An antibody binding this site on the YabP/YqfC family sporulation protein from Bacillota has to satisfy two kinds of chemistry. The target's strands expose aromatic and aliphatic side chains, while the neighbouring loops present lysine, arginine and glutamate. Covering the oily surface releases water, but burying the charges is costly unless polar partners replace the water they lose.

Target sequence: MESLVSALELPQDLCLGAAVITALGCRELTIENHKGILEYGPECIRVLSGMCRIKITGCDLVISYFNREAMKIEGRIREIIYE

Starting antibody Fv: VH: QVELVQSGAEVKKPGESLKISCKGSGYNFGIVLTGWVRQAPGKGLEWMGEIFALTSTIEYSPSFQGQVTISADKSISTAYLQWSSLKASDTAMYYCARTGNEPLALVYWGQGTLVTVSS VL: DIALTQPASVSGSPGQSITISCTGTSSIIRNSNEVSWYQQHPGKAPKLMIYEVSKRPSGVSNRFSGSKSGNTASLTISGLQAEDEADYYCSSYVRGRGIEVFGGGTKLTVL

Co-folded model of the target and the binder:
């Protein structure tokens, strides 16, 4: 299986070390180059990224895929907040 | 406090099956990666694979794909490494380890399970 | 062909500095910000000393530092002490393959 970095066709040298967030409407979010999960629940997921945290709020949030390169979050996404 | 406790040492014969365990406590088992690392006697560390228990997402090292099965039971915070038919070359120390909350490196390690396979 | 190459052994005297190298095949190290170093004393589980190339976990002495240049990562231990005598392993996540790989290990002897 190709990595999500290759699937998104992003320049690999430029993306190293930086999180890449791809949203499909308000239902699906892909986060690449993450540094792990700090908090997980159906209304809030906090993701570590570089020097900041990414807070995702909404309803019925689940992580549907996770590896060291990327994760996918599905649900009703309301906010994406850099903290 | 974070702790990984592995099942005890095993002495087996070639051809026997084996399932060893790694129980995590003090953290949310489902949202970290738990990996397995082999160390043959007098040899270096070899990454075997890892599992994200929440989604049952598993990655295997090419060297171990098809040779072992990694699994987890989220309800008891336990990861497993399993052989259907052991070989003498499977004699090694097996560590489980998990990623940290901030670094994705293997921060917390179990005490190891020594597996000895001999006729 | 995925590998990380380390010298088999290095040695130093108390108080000196030493550096252990870790060179990837292809561009493994060049393409990764997830390079780690582990210390392993005999009979013990490995301990994470460096992550993300140069960061130290809480509780690890600042005598340990990491860096990379091109496709080679380096662990530097300054002010060598007897307890630094151990095996040291680099590791890196391999982008595109979804796997982690360890180097062959380096035995550090403190003379």
């Amino acid at each position: 299986m190709e990595s999500l970095v290759s699937a998104l066709e992003l320049p690999q040298d430029l993306c190293l070390g930086a999180a890449v967030i791809t949203a499909l409407g308000c239902r699906e979010l892909t986060i690449e180059n993450h540094k792990g999960i700090l908090e997980y629940g159906p209304e809030c997921i906090r993701v570590l990224s570089g020097m900041c945290r990414i807070k995702i709020t909404g309803c019925d949030l689940v992580i549907s895929y996770f590896n060291r390169e990327a994760m996918k979050i599905e649900g009703r996404i309301r906010e994406i907040i850099y903290e | 406090q974070v702790e990984l406790v592995q099942s005890g040492a095993e002495v087996k014969k070639p051809g026997e099956s084996l399932k060893i365990s790694c129980k995590g406590s003090g953290y949310n088992f489902g949202i970290v990666l738990t990996g397995w690392v082999r160390q043959a006697p007098g040899k270096g560390l070899e990454w075997m694979g890892e599992i994200f228990a929440l989604t049952s997402t598993i990655e295997y090292s090419p060297s171990f794909q098809g040779q072992v099965t990694i699994s987890a039971d989220k309800s008891i915070s336990t990861a497993y490494l399993q052989w259907s038919s052991l070989k003498a070359s499977d004699t090694a120390m097996y560590y489980c380890a998990r990623t940290g909350n901030e670094p994705l490196a293997l921060v917390y390690w179990g005490q190891g399970t020594l597996v000895t396979v001999s006729s | 062909d995925i590998a990380l190459t380390q010298p088999a052994s290095v040695s130093g005297s108390p108080g000196q500095s030493i550096t252990i190298s870790c060179t990837g095949t292809s561009s493994i190290i060049r393409n990764s910000n997830e390079v780690s170093w582990y210390q392993q004393h005999p009979g013990k589980a490995p301990k994470l000393m460096i992550y993300e190339v140069s960061k130290r976990p809480s509780g690890v002495s600042n005598r340990f530092s990491g860096s990379k240049s091109g496709n080679t990562a380096s662990l530097t231990i300054s002010g060598l002490q007897a307890e630094d005598e151990a095996d040291y392993y680099c590791s890196s996540y391999v982008r595109g393959r979804g796997i982690e790989v360890f180097g062959g290990g380096t035995k550090l002897t403190v003379l």

Numbering runs sequentially along each chain, not by an antibody convention; binder residues are marked VH or VL. All structures and binding outcomes here are computed predictions, and none comes from an experiment.

At the start, VH Ile31, Leu33, Phe52 and Leu54 cover the patch formed by target Ile37, Tyr40, Ile63 and Phe66. VH Glu50 and VL Glu100 pair with target Arg68, and VL CDR3 meets target Glu69. Each mutant is compared with the parent sequence, meaning the best design so far.

What follows from combining VH Glu50Asp and Phe52Leu in CDR2? The glutamate rests against target Arg68 in a salt bridge, and the phenylalanine touches target Ile37 and Phe66.

Prediction: The pair is damaging, and the parent sequence stays. VH Asp50 keeps the salt bridge without the packing, and VH Leu52 reaches target Phe66 but not Ile37. VL Tyr93 also loses its hydrogen bond to target Glu69. Smaller side chains probably fill the interface less well, though neither swap is tested alone.

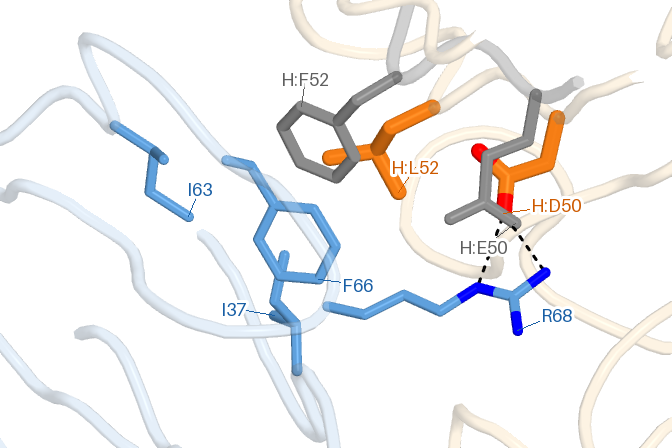
VH Glu50Asp and Phe52Leu, with old side chains gray, new ones orange, and target Ile37, Ile63, Phe66 and Arg68 blue. Here and below, any dashes link polar atoms that lie close in one sampled model; only those that persist from model to model count as bonds in the text.

How does VH Thr57Gln fare? This CDR2 threonine lies against target Tyr65, on a strand.

Prediction: The swap is advantageous, and this mutant becomes the parent sequence. VH Gln57 still touches target Tyr65 and adds a hydrogen bond to the backbone of target Phe66, although some contacts elsewhere lapse, including VH Thr55 with target Ile63. The gain could reflect the new bond, or an easier fit beside the strand without threonine's branch near the backbone.

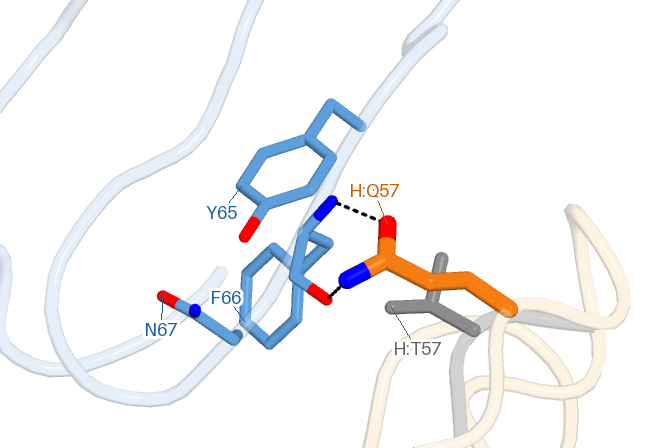
VH Thr57Gln beside target Tyr65, Phe66 and Asn67.

What happens with VH Gln57Asn plus VL Ile28Val? The glutamine engages target Tyr65 and the Phe66 backbone, while the CDR1 isoleucine has no lasting contact with the target.

Prediction: This mutant is tolerated, with no real change, and is not kept. VH Asn57 makes the same contacts as glutamine, and VL Val28 stays out of the interface. A shorter amide apparently reaches the strand just as well.

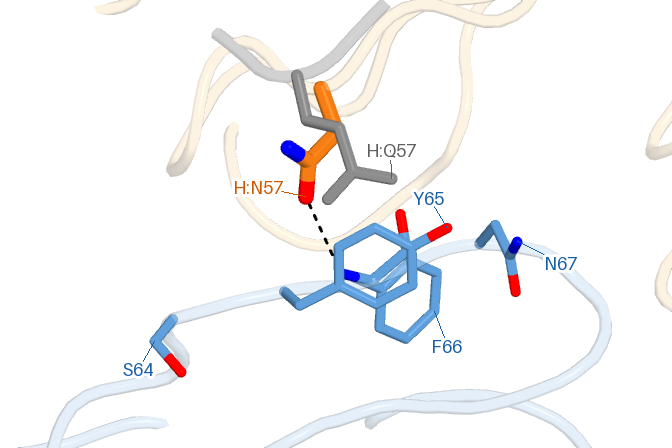
VH Gln57Asn with target Ser64, Tyr65, Phe66 and Asn67.

And VH Gln57Met together with VL Val94Ser? The glutamine's amide bonds to the target Phe66 backbone, and the CDR3 valine only grazes target Glu69.

Prediction: The effect is neutral, so the parent sequence stands. VH Met57 lies against target Tyr65 and Phe66 without the hydrogen bond, VL Ser94 makes no stable contact, and VH Glu59 gains a hydrogen bond to target Asn67. These new contacts may compensate, or the backbone bond may matter little.

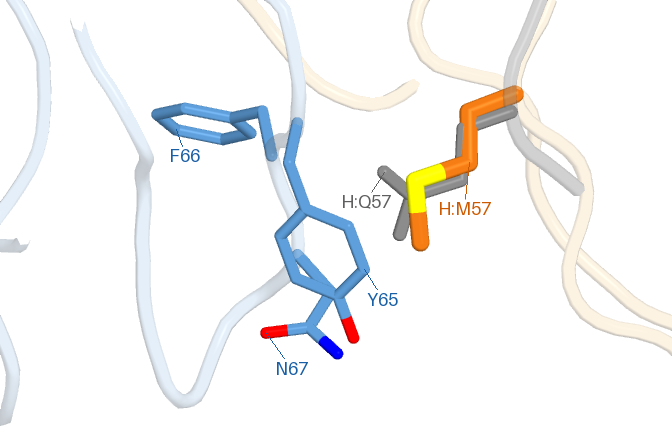
VH Gln57Met alongside target Tyr65, Phe66 and Asn67.

What does VL Gly98Leu do? With no side chain, this CDR3 glycine scarcely reaches target Glu69.

Prediction: Leucine is tolerated but brings no gain, and glycine remains. VL Leu98 now leans on target Glu69. A hydrocarbon offers a carboxylate neither charge nor hydrogen bonds, which may be why the added contact counts for little.

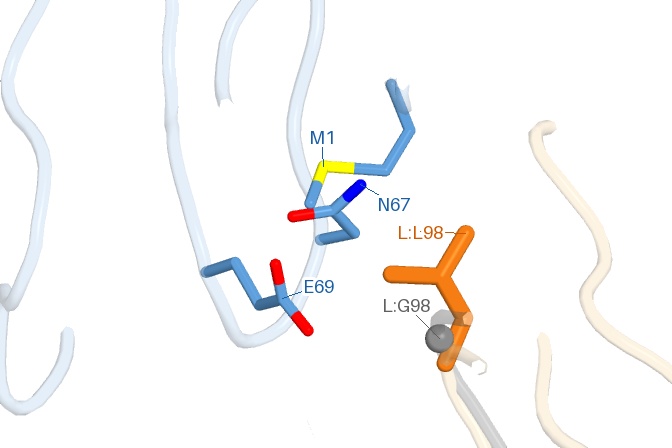
VL Gly98Leu near target Met1, Asn67 and Glu69.

What comes of changing both CDR3 loops, with VH Pro103Tyr and VL Gly98Lys? The proline has no consistent target contact, and the glycine just brushes target Glu69.

Prediction: Together the swaps are advantageous, and both enter the parent sequence. VH Tyr103 forms a backbone-to-backbone hydrogen bond with target Lys35, and VL Lys98 settles against target Glu69. Nearby, VH Glu102 gains packing with target Leu38 and a salt bridge to target Arg53. Removing proline frees a backbone NH and may let the loop seat better, while lysine brings a complementary charge, though no salt bridge appears for it. The credit cannot be assigned to either swap alone.

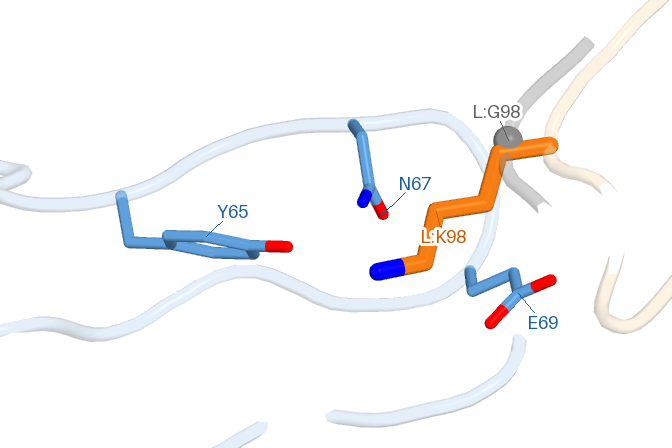
VL Gly98Lys with target Tyr65, Asn67 and Glu69.

How do VH Tyr103Ile and VL Lys98His compare at these same positions? The tyrosine bonds through its backbone to target Lys35, and the lysine touches target Glu69.

Prediction: The combination is damaging and is dropped. VL His98 hydrogen-bonds to target Asn67 and Glu69, but VH Ile103 loses the backbone bond and VH Glu102 leaves target Leu38. Branched isoleucine may shift the VH loop, although histidine could share the blame. New hydrogen bonds do not guarantee a better design.

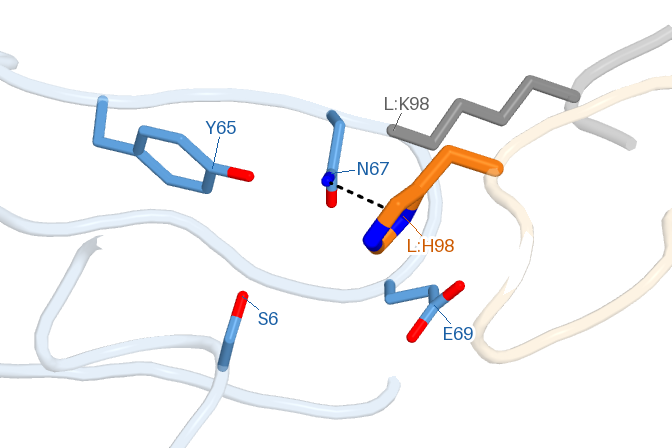
VL Lys98His among target Ser6, Tyr65, Asn67 and Glu69.

What is the effect of VL Asn31Asp? This CDR1 asparagine makes only glancing contact with target Leu16.

Prediction: The swap is tolerated, leaving the parent sequence as it is. VL Asp31 remains just as peripheral, so its charge probably stays solvated. Hydrogen bonds from VL Tyr93 to target Glu69 and VL Arg95 to target Asn33, both present in the current parent, disappear without evident cost.

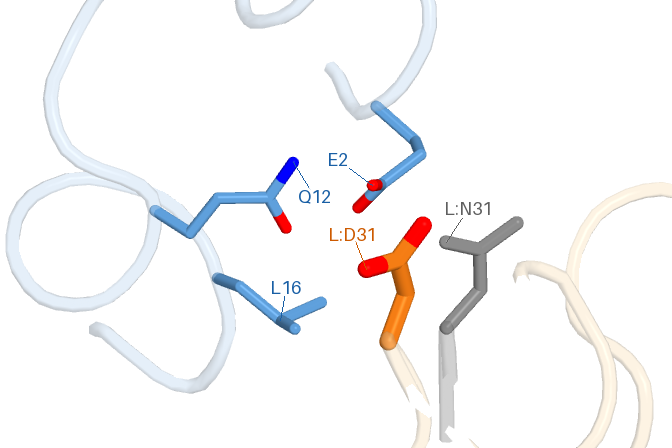
VL Asn31Asp near target Glu2, Gln12 and Leu16.

How does the interface respond to VH Leu33Thr? The CDR1 leucine sits against the ring of target Phe66.

Prediction: Threonine is damaging here, and leucine is retained. VH Thr33 hardly reaches the ring, and hydrogen bonds from VH Gln57 to the target Phe66 backbone and from the VH Leu104 backbone to target Arg68 are lost. Added VH CDR2 packing on target Ile63 and Phe66 does not make up the difference. A short, polar side chain probably covers this aromatic surface poorly.

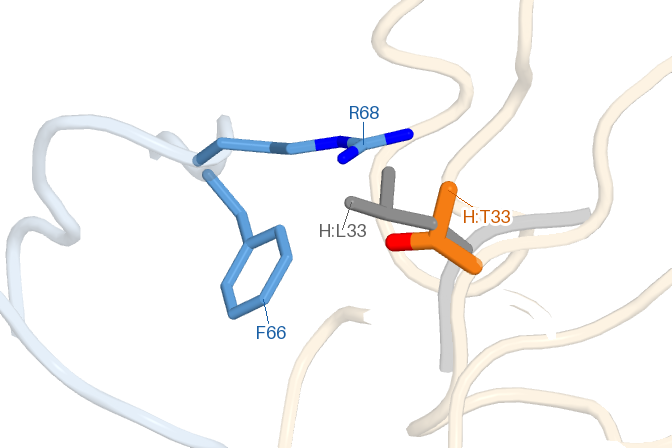
VH Leu33Thr beside target Phe66 and Arg68.

What about VH Leu106Phe with VL Arg95Tyr, both in CDR3 loops? The leucine skims target Arg68, while the arginine hydrogen-bonds to target Asn33 and lies along Glu69.

Prediction: Little changes overall, and neither swap is kept. VH Phe106 stays marginal, and VL Tyr95 holds the contact with target Glu69 but loses the hydrogen bond. Target Lys35 trades its salt bridge with VL Glu52 for one with VL Glu34 and is no longer close to the like charge of VL Lys55. Gains and losses may cancel.

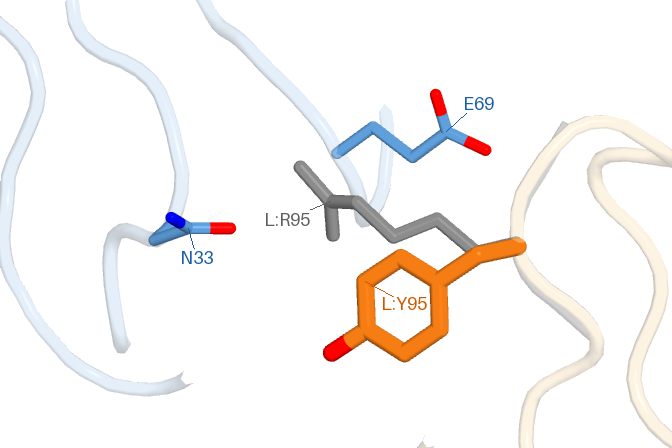
VL Arg95Tyr with target Asn33 and Glu69, the old binder superimposed on the new pose.

What does VH Leu106Phe do by itself? The leucine is at the fringe of target Arg68.

Prediction: Alone, the swap is also tolerated without benefit, and leucine stays. The ring barely meets target Arg68, and other contacts are unchanged. Extra bulk seems to add nothing when it covers no more of the target.

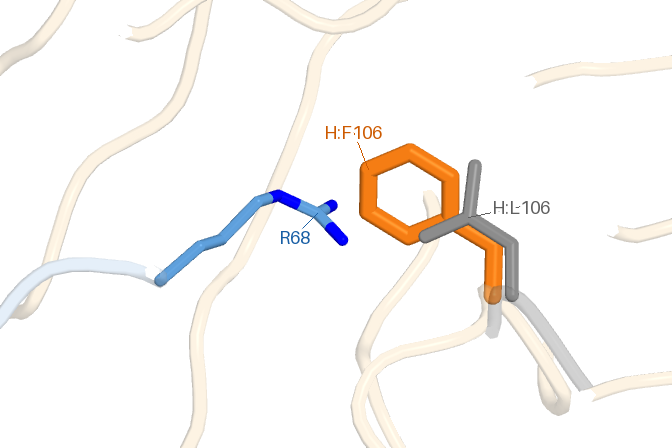
VH Leu106Phe and target Arg68.

How does VL Lys98Tyr turn out? The lysine rests on target Glu69.

Prediction: This mutant comes out level with the parent sequence and is set aside. VL Tyr98 also rests on target Glu69, and VH Thr55 regains target Ile63. A positive charge therefore looks unnecessary at VL position 98.

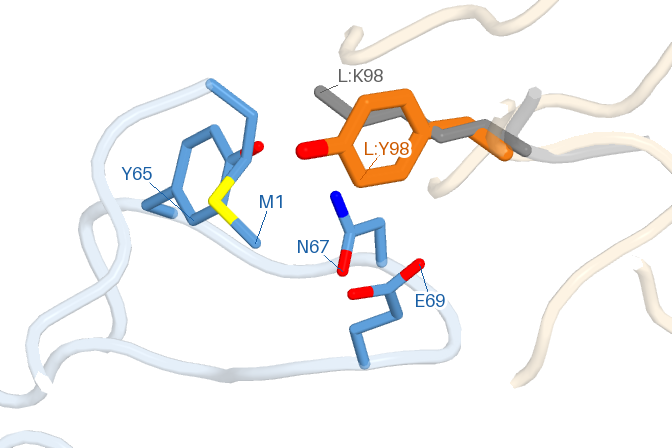
VL Lys98Tyr among target Met1, Tyr65, Asn67 and Glu69.

What results from VH Tyr103Glu plus VL Asn33Trp? The tyrosine shares a backbone hydrogen bond with target Lys35, and the CDR1 asparagine lightly brushes target Leu16 and Gly17.

Prediction: The pair is tolerated, with no net gain, and is not carried forward. VH Glu103 loses the backbone bond, whereas VL Trp33 spreads over target Leu16, Gly17 and Asn33. The broad indole may offset a loss in the VH loop, but both swaps could equally be near neutral.

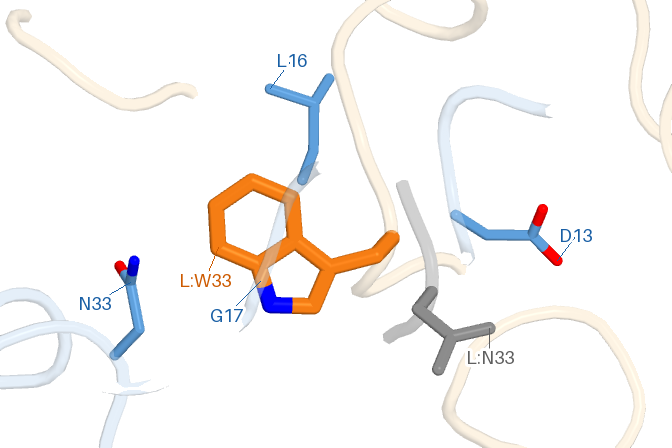
VL Asn33Trp with target Asp13, Leu16, Gly17 and Asn33.

What happens when VH Glu50Gln replaces an acid with an amide? The glutamate touches target Arg68 and forms a salt bridge with it.

Prediction: Glutamine is tolerated, though not adopted. It keeps the packing without the salt bridge, and the VH Leu104 backbone bond to target Arg68 also goes. VL Glu34 now pairs with that arginine, which suggests that neighbouring acids can share the job of balancing its charge.

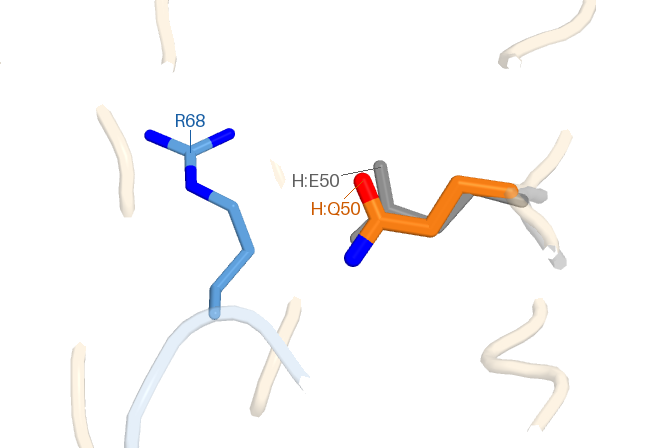
VH Glu50Gln next to target Arg68.

And the opposite chemical change, VH Gln57Glu? The glutamine lies on target Tyr65 and hydrogen-bonds to the Phe66 backbone.

Prediction: There is no appreciable difference, and glutamine remains. VH Glu57 keeps the contact with target Tyr65 and loses the hydrogen bond, with nothing gained elsewhere. That bond thus seems dispensable. Glutamine, asparagine, methionine and glutamate all lack threonine's beta branch, making shape the likelier explanation for the earlier gain.

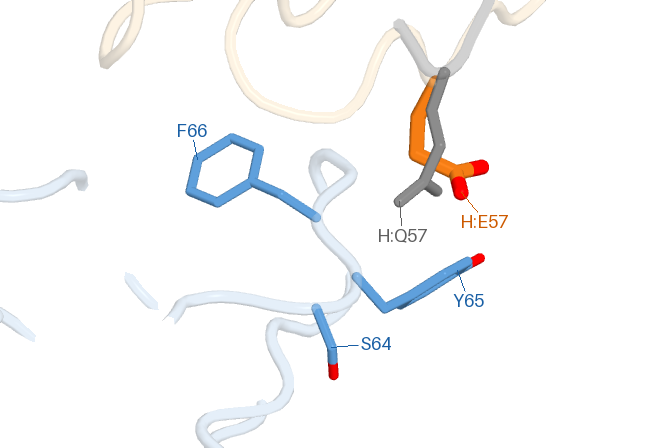
VH Gln57Glu alongside target Ser64, Tyr65 and Phe66.

Where does VL Arg95Asn lead? The arginine bonds to target Asn33 and contacts target Glu69.

Prediction: The shorter residue is tolerated, and the parent sequence is unchanged. VL Asn95 has no persistent target contact, while VL Asn33 picks up a hydrogen bond to the backbone of target Leu16. As with tyrosine here, the arginine's contacts appear replaceable.

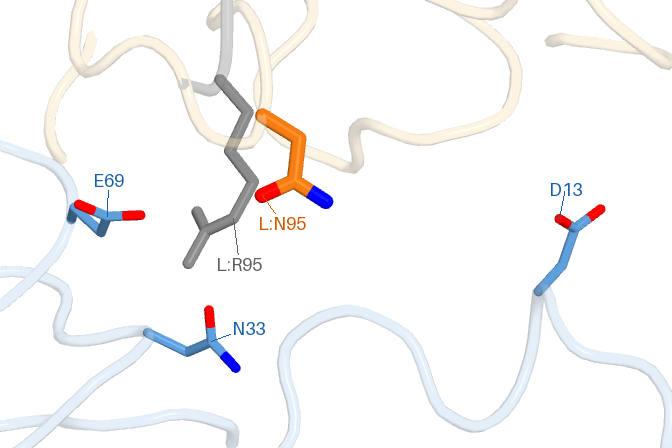
VL Arg95Asn near target Asp13, Asn33 and Glu69.

What do VH Leu54Thr and Asn101Trp do together? The CDR2 leucine lies against target Tyr40, and the CDR3 asparagine loosely borders target Lys35 through Leu38.

Prediction: This mutant is damaging and is discarded. VH Thr54 still touches target Tyr40, and VH Trp101 finds no firm contact. VH Glu102 loses target Leu38, and VL Tyr93 loses its hydrogen bond to target Glu69. Threonine may cover the aromatic ring less well, or tryptophan may disturb its loop; the contacts do not settle which.

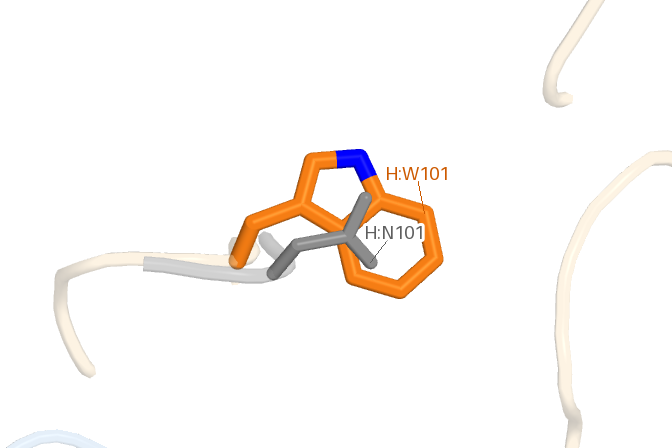
VH Asn101Trp, with no target residue near enough to be drawn.

The best design overall carries VH Thr57Gln, VH Pro103Tyr and VL Gly98Lys. It is predicted to be far better than the start, and its interface is modelled with confidence.

Final antibody Fv: VH: QVELVQSGAEVKKPGESLKISCKGSGYNFGIVLTGWVRQAPGKGLEWMGEIFALTSQIEYSPSFQGQVTISADKSISTAYLQWSSLKASDTAMYYCARTGNEYLALVYWGQGTLVTVSS VL: DIALTQPASVSGSPGQSITISCTGTSSIIRNSNEVSWYQQHPGKAPKLMIYEVSKRPSGVSNRFSGSKSGNTASLTISGLQAEDEADYYCSSYVRGRKIEVFGGGTKLTVL

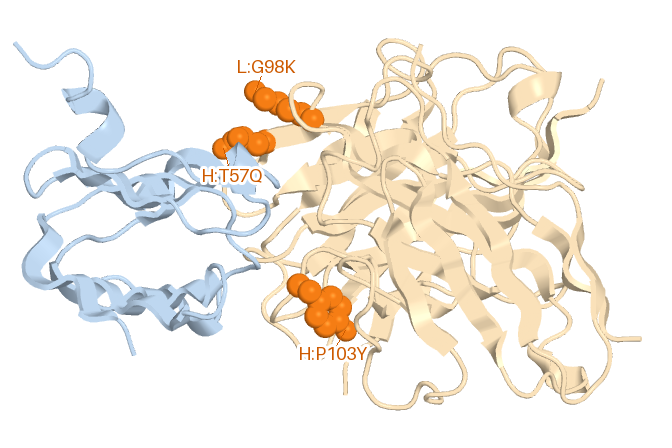
The whole final complex, with the target pale blue, the binder pale orange and side chains that differ from the start as orange spheres.

For this target, the predictions favor hydrophobic cover over Ile37, Tyr40 and Phe66, supplied by VH Ile31, Leu33, Phe52 and Leu54. The evidence is cleanest for VH Leu33, since VH positions 52 and 54 change only in pairs and VH Ile31 is untested. Beside target Tyr65, they favor a residue without a beta branch at VH position 57, whether or not it forms a hydrogen bond.

They also favor a VH CDR3 whose backbone meets target Lys35 at VH Tyr103, with VH Glu102 reaching target Leu38 and Arg53 and VH Leu104 lying across target His34, Lys35 and Arg68. Target Arg68 keeps acidic partners, VH Glu50 and VL Glu100 in the best design, though the former can be an amide. Around target Glu69, VL positions 95 and 98 accept varied side chains. The changes to avoid, on these predictions, are shrinking the hydrophobic side chains or making them polar and, less certainly, placing isoleucine at VH position 103 or tryptophan at VH position 101.